Student: The site on the putative N-acetyltransferase YafP mixes oily and aromatic side chains with charges of both signs. How does a nanobody cover such a surface without leaving polar groups buried and unpaired?

The target is: MATVSIRPLSAEDGETAAHIFFDAVHQGAAEFYSIEQRIAWAGSAPNPSGWQIRLCGVSGFAADIDGEMVGFMTLDSDGYIDLAFVRTDASGKGIGQRLYKMIEAQAIQNKTPKLTTHASKKAKPFFERMGWCVDQEQVVTRKGVSLTNFKMFKLLDPNS

The starting nanobody is: QLQLVESGGGLVQAGGSLRLSCTASGSVLKMGWFRQGPGKEREFVAVISWSTGATYYVDSVKGRFTISRDNAKNTLYLQMNSLKSEDTAVYYCAAYVKNGLYELYWGKGTRVTVSS

Backbone model:
Amino acid sequence: MATVSIRPLSAEDGETAAHIFFDAVHQGAAEFYSIEQRIAWAGSAPNPSGWQIRLCGVSGFAADIDGEMVGFMTLDSDGYIDLAFVRTDASGKGIGQRLYKMIEAQAIQNKTPKLTTHASKKAKPFFERMGWCVDQEQVVTRKGVSLTNFKMFKLLDPNS
Amino acid sequence: QLQLVESGGGLVQAGGSLRLSCTASGSVLKMGWFRQGPGKEREFVAVISWSTGATYYVDSVKGRFTISRDNAKNTLYLQMNSLKSEDTAVYYCAAYVKNGLYELYWGKGTRVTVSS
């Protein structure tokens, strides 16, 4: 049985994170978004060049199988989860939940009263299973293409 | 749309110094510098978190380059010292912005030429 391990995310993970993101959008979200929408979101090819910027200074965790990163999740200092992705060939193994449990524990340790995110149509059911609520359905426009996502939140009790 | 305006490039002798600047037209989470030499892919140089000031550098520039920010002027800097011919490149400012979906913006670049 492959061993899943969870570790801190770092800016050095940027190249692999870019590939996981691209895969998760183009393959993992294909039933929810058109090809035009997925290109507007993630581009037409993996583009790792900006991901060290994206990951610099964030709190977060990575999941490895056999030394290879297969998923990651981030937590900004204000309680916002910017990125939550698992490589599609590693989905269905509880990795997202394990990453989320680490994020929630970190937020509680930080005394953060509320977690927030903008969840895709794909991610919305995951966050609902983790006890989150939808605050607002919204349409975002990127490069002239409209995509629906959901502002979601979870209130935290720092004493639980 | 976020606009990034770079300046400060030019011709300099090896061992010399330059300071690059980049002013952003709106709020950013992080900013950084990338560079692209002739016939090469764009490579990471340095990044700074806008709120925390945390920095990270590629090994080849550590000790020679210093990234900094002025939050009041919404301006990113790169102080480049002890320049080498290998540092010749177009330097691009980049910014990460929080808009629900991630957005990474690029400047048009400023050319740095280091003569031997």
């Amino acid at each position: 049985m492959a061993t899943v391990s969870i570790r801190p995310l770092s800016a050095e993970d940027g190249e692999t994170a870019a590939h996981i993101f691209f895969d998760a959008v183009h393959q993992g979200a294909a039933e929810f978004y058109s090809i035009e929408q997925r290109i507007a979101w993630a581009g037409s090819a993996p583009n790792p060049s900006g991901w060290q910027i994206r990951l610099c200074g964030v709190s977060g965790f990575a999941a490895d199988i056999d030394g290879e990163m297969v998923g990651f999740m981030t937590l900004d200092s204000d309680g916002y989860i910017d990125l939550a992705f698992v490589r599609t060939d590693a989905s269905g193994k509880g990795i997202g939940q394990r990453l989320y449990k680490m994020i929630e524990a970190q937020a509680i340790q930080n005394k953060t009263p509320k977690l927030t995110t903008h969840a895709s149509k794909k991610a919305k059911p995951f966050f609902e299973r983790m006890g989150w609520c939808v605050d607002q359905e919204q349409v975002v426009t990127r490069k002239g293409v409209s995509l629906t996502n959901f502002k979601m939140f979870k209130l935290l009790d720092p004493n639980s | 749309q976020l606009q990034l305006v770079e300046s400060g490039g030019g011709l300099v002798q090896a061992g010399g110094s330059l300071r690059l600047s980049c002013t952003a037209s709106g709020s950013v989470l992080k900013m950084g510098w990338f560079r692209q030499g002739p016939g090469k892919e764009r490579e990471f140089v340095a990044v700074i978190s806008w709120s925390t000031g945390a920095t990270y550098y590629v090994d080849s520039v550590k000790g020679r380059f210093t990234i900094s920010r002025d939050n009041a002027k919404n301006t990113l800097y790169l102080q480049m010292n002890s320049l080498k011919s290998e540092d010749t490149a177009v330097y691009y400012c980049a910014a990460y912005v929080k808009n629900g979906l991630y957005e990474l913006y690029w400047g048009k670049g400023t050319r740095v030429t280091v003569s031997s």

Tutor: We can examine that swap by swap, comparing each design with the parent, the best one so far. Every structure and every verdict on binding here comes from prediction, with nothing measured. Numbering is sequential along each chain and follows no antibody scheme.

Student: Binder L101 rests against target W41, V140 and R142. Does L101I enhance predicted binding?

Tutor: No, it reduces it. Isoleucine keeps target V140 and R142 but loses W41. Branching nearer the backbone probably spoils its reach to the tryptophan.

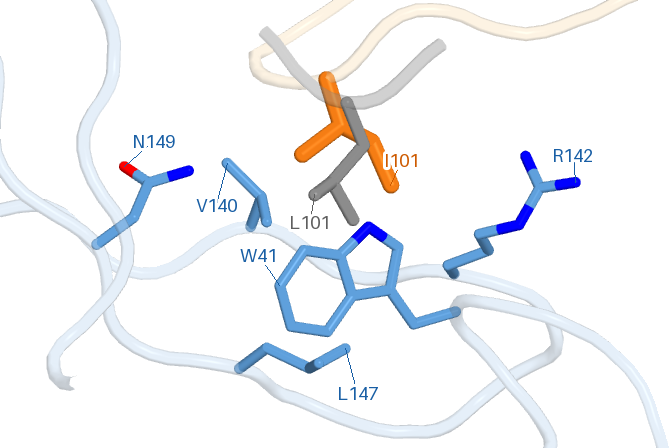
L101I beside target W41, V140 and R142, with the old side chain gray, the new one orange and target residues blue. These views use one predicted model apiece and draw its polar contacts as dashes; the text goes by what most predictions agree on, which may be fewer bonds.

Student: Binder Y56 lies against target E12, and binder A94 grazes target I53. Is Y56R with A94Y better, worse or the same?

Tutor: About the same in predicted binding, so the parent stays. The arginine meets target C56 and the tyrosine packs against I53. The pose shifts, and binder Y96 loses its hydrogen bonds to target R54 and D82, so gains and losses may cancel.

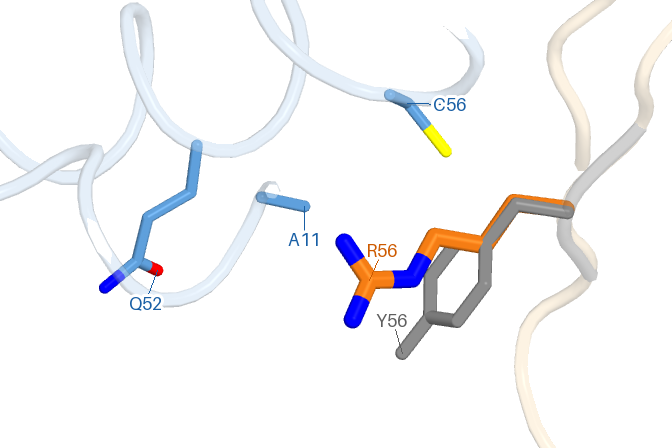
Y56R near target A11, Q52 and C56, with the old binder laid onto the new pose.

Student: Binder A54 only brushes target C56, while binder K98 leans on target Y80. Is binding preserved, improved or reduced after A54F with K98F?

Tutor: Greatly reduced, by prediction. No reliable pose emerges, so there are no contacts to explain the loss, and neither swap can be singled out.

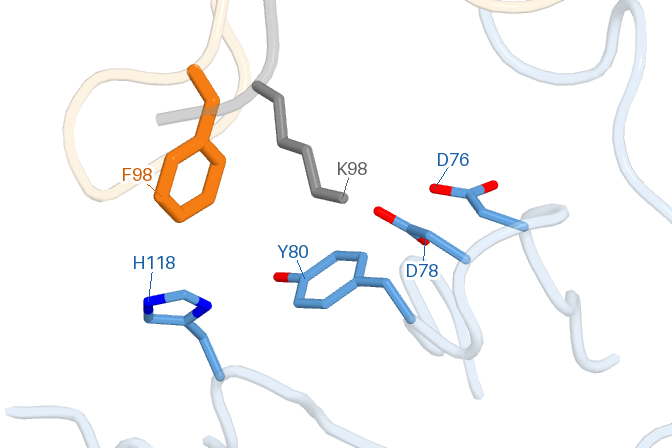
K98F with target D76, D78, Y80 and H118.

Student: Binder L29 has no consistent contact with the target. Is L29R worse than the parent?

Tutor: No, it is predicted to be better, and it becomes the parent. R29 forms salt bridges with target D76 and D82 and packs against Y80 and D82. Pairing with those acids likely drives the gain, though the pose also shifts, adding hydrogen bonds to target S77 and N149.

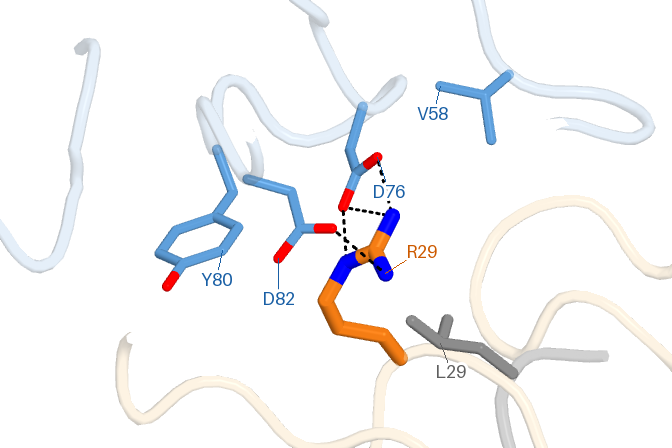
L29R with target V58, D76, Y80 and D82.

Student: Binder Y102 now sits among target F21, W41, D82, L83 and F85, hydrogen-bonding to the backbone of D82. Would you tag Y102R better, worse or a tie?

Tutor: Worse, as modelled. Of that cluster, the arginine keeps only F21, and it lies against target R54. Lost packing and neighboring positive charges probably both cost it.

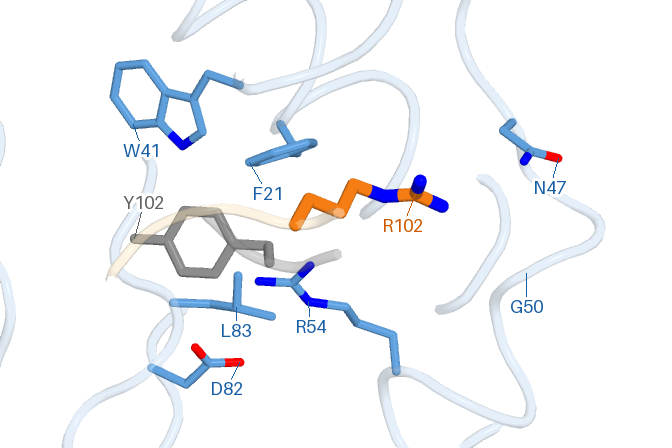
Y102R with target F21, W41, R54 and D82.

Student: Starting from that same tyrosine in its pocket, does Y102H enhance binding?

Tutor: Yes, predicted binding improves, and H102 joins R29 in the parent. Histidine still packs against target F21, W41, L83 and F85, and adds hydrogen bonds with W41 and the side chain of D82. A smaller ring with polar nitrogens seems to suit a pocket that is both aromatic and polar.

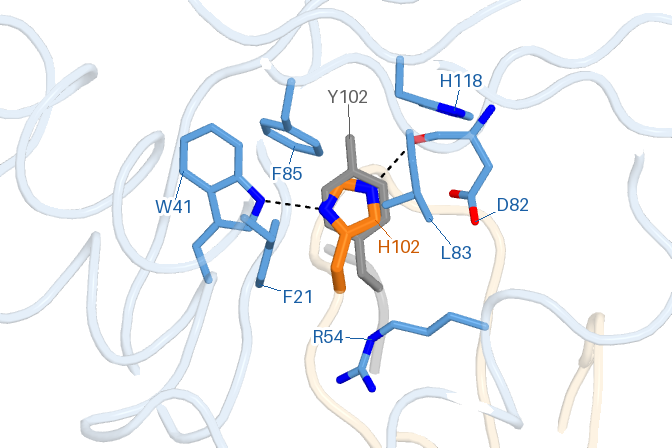
Y102H with target F21, W41, D82, L83 and F85.

Student: Binder M31 grazes target I53, and binder V47 contacts target I53 and C56. How does M31F with V47L compare with the parent?

Tutor: The prediction is about the same, and neither swap is kept. F31 finds no lasting contact, and L47 only skims target I53. The extra bulk apparently buys no packing.

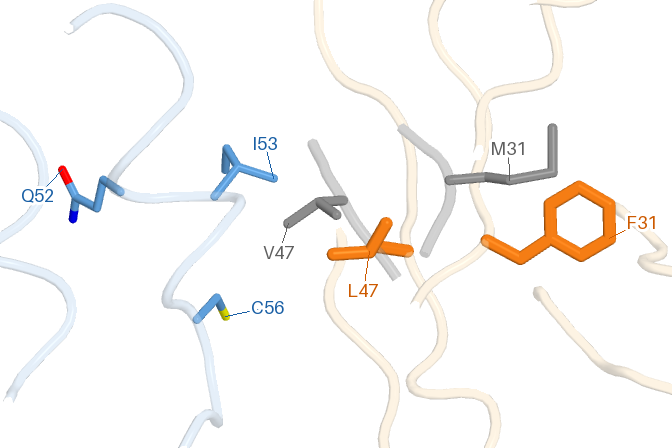
V47L and M31F with target Q52, I53 and C56.

Student: Binder N99 touches target V140, and its backbone bonds to target N149. Binder H102 fills the pocket. What happens to binding after N99Q with H102I?

Tutor: It is predicted to fall. Q99 keeps the same contacts, whereas I102 packs against target F21, W51, R54 and L83 and loses the hydrogen bonds to W41 and D82. That points toward position 102, although the paired swaps leave it unproven.

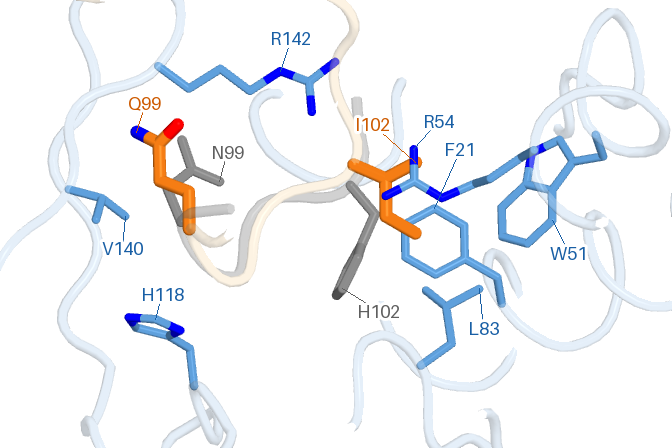
H102I and N99Q with target F21, W51, R54, L83 and V140.

Student: Binder L101 now nestles against target W41, V140, R142 and L147. Is L101D worse than the parent?

Tutor: Yes, far worse in the prediction. Aspartate gains a salt bridge with target R142 but keeps only V140 as a packing partner. The ion pair probably cannot repay the loss of hydrophobic contact and the cost of drawing a charge out of water.

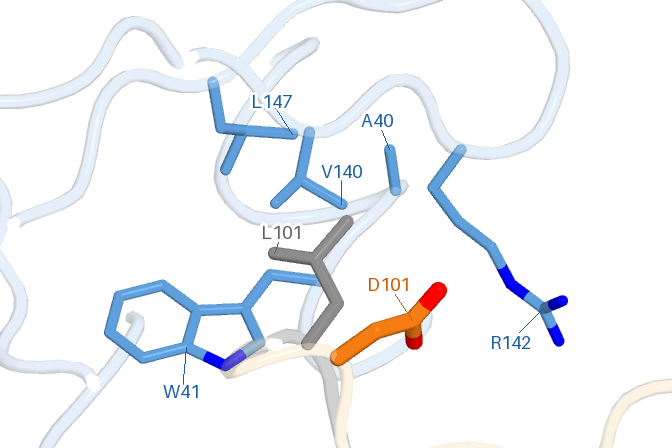
L101D with target W41, V140, R142 and L147.

Student: Binder K30 lies along target I53, R54 and C56, bonding to the backbone of the latter two. Binder E103 touches target A42, G43 and R142 and bonds to the backbone of W41 and G43. Is K30N with E103Q better, worse or a tie?

Tutor: Better, by prediction, and both swaps enter the parent. N30 hydrogen-bonds to the target backbone at I53 and C56. Q103 bonds to the backbone of target W41 and packs against W41 and R142. Neutral amides may supply such bonds at a lower cost of burial than charged groups, but neither swap can be credited alone.

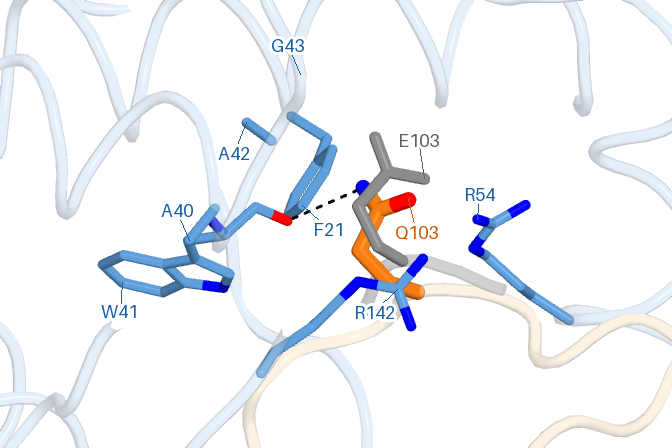
E103Q with target W41, A42, G43 and R142.

Student: Binder T52 brushes target G57 and S77. Binder L104 rests on target I53, with a backbone hydrogen bond to target R142. Does T52Q with L104D enhance binding?

Tutor: No, predicted binding drops sharply, even though Q52 hydrogen-bonds to target S77 and D104 forms a salt bridge with target R54. Losing both of the leucine's contacts is a plausible cause, though Q52 may contribute.

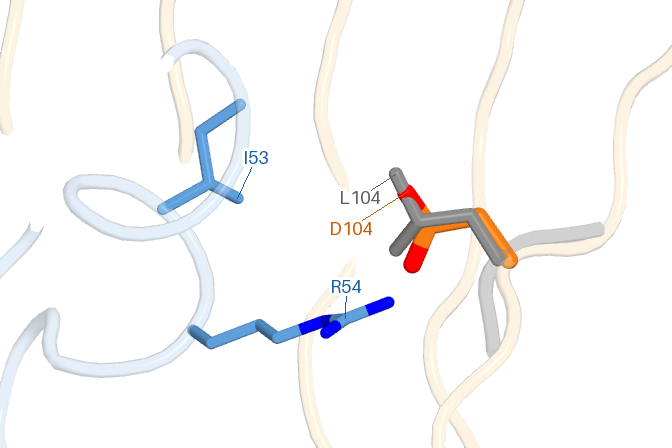
L104D with target I53 and R54.

Student: Binder N99 still meets target V140 and N149, and the ring of binder H102 bonds to target W41 and the D82 backbone. Is N99F with H102F better, worse or the same?

Tutor: Worse, as computed. F102 keeps the pocket packing, but its ring cannot make those hydrogen bonds. F99 moves to target Y80 and H118 and loses the bond to N149. Either loss could explain the result.

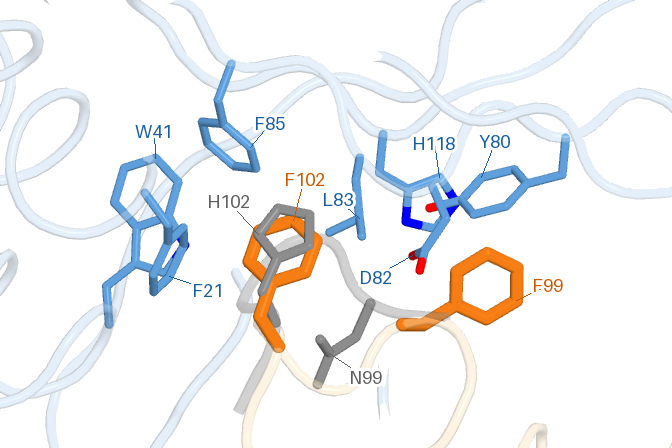
H102F and N99F with target F21, W41, Y80, D82 and H118.

Student: Binder R29 pairs with target D76 and D82 and bonds to the backbone of target R54. Is binding preserved, improved or reduced after R29L?

Tutor: Heavily reduced in the prediction. Leucine packs against target Y80 and D82 but makes none of those polar contacts. This reversal supports the idea that the acidic patch favors a positive partner.

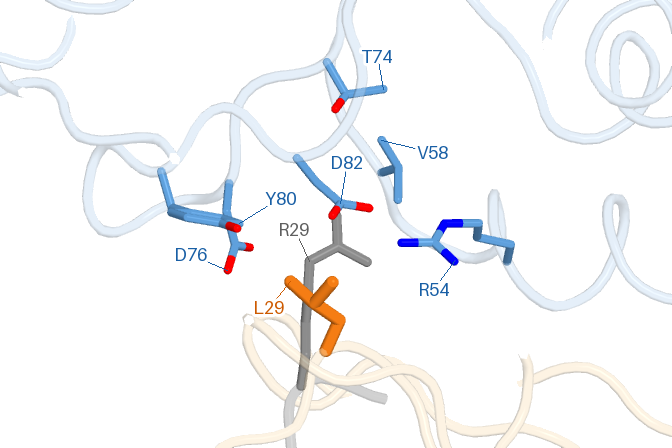
R29L with target R54, D76, Y80 and D82.

Student: Binder Q103 contacts target W41 and R142, while binder Y105 just reaches R142. Is Q103Y with Y105V worse than the parent?

Tutor: Yes, it is predicted to be much worse. Y103 keeps target R142 but loses the packing and hydrogen bond with W41, and V105 makes no steady contact. Binder Y96 also lets go of target D82. These losses may add up, but the two swaps' shares are unknown.

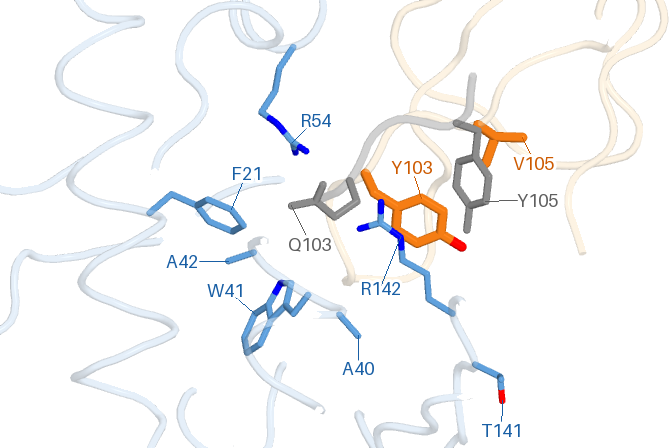
Q103Y and Y105V with target W41, A42 and R142.

Student: Binder N99 has its contact with target V140 and its backbone bond to target N149. How would you tag N99D?

Tutor: A predicted tie, so N99 stays. Aspartate keeps both contacts, probably because it is similar in size and the hydrogen bond uses the binder's backbone.

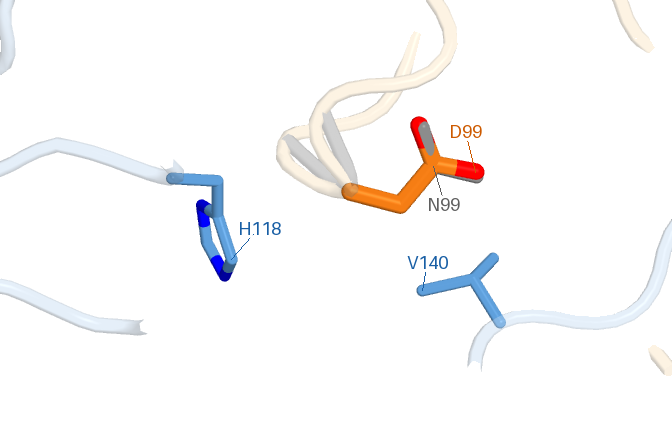
N99D with target H118 and V140.

Student: Which design is best overall?

Tutor: The one carrying L29R, K30N, Y102H and E103Q. It is predicted to bind far better than the start, with a confidently modelled interface.

Its sequence is: QLQLVESGGGLVQAGGSLRLSCTASGSVRNMGWFRQGPGKEREFVAVISWSTGATYYVDSVKGRFTISRDNAKNTLYLQMNSLKSEDTAVYYCAAYVKNGLHQLYWGKGTRVTVSS

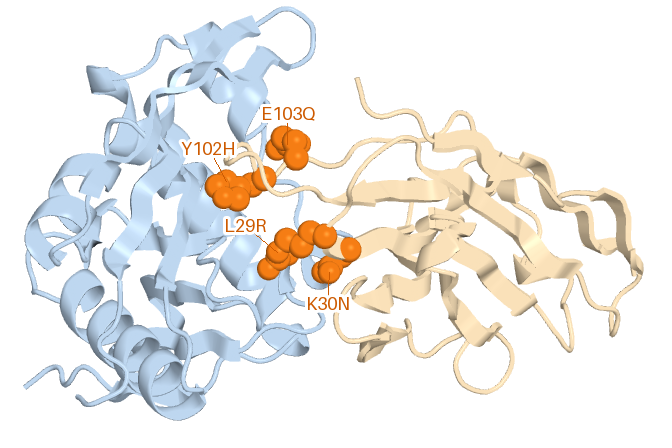
The final complex, with the target pale blue, the binder pale orange and the side chains that differ from the start as orange spheres.

Student: What does this target want from a binder?

Tutor: The predictions favor three anchors, each supported by single swaps. Arginine at binder position 29 pairs with target D76 and D82. Leucine at 101 fits against target W41, V140, R142 and L147. Histidine at 102 both packs and hydrogen-bonds in the pocket formed by target F21, W41, D82, L83 and F85.

With less certainty, since the evidence comes from paired swaps, they favor neutral amides at binder positions 30 and 103 to meet the target's backbone, and leucine at 104 against target I53. Binder position 99 accepts asparagine or aspartate.

They disfavor isoleucine at 101, arginine at 102 beside target R54, and trading a well-packed leucine for an aspartate, even when a salt bridge results. Added bulk at binder positions 31, 47 and 94 brings no predicted gain in the pairs tried.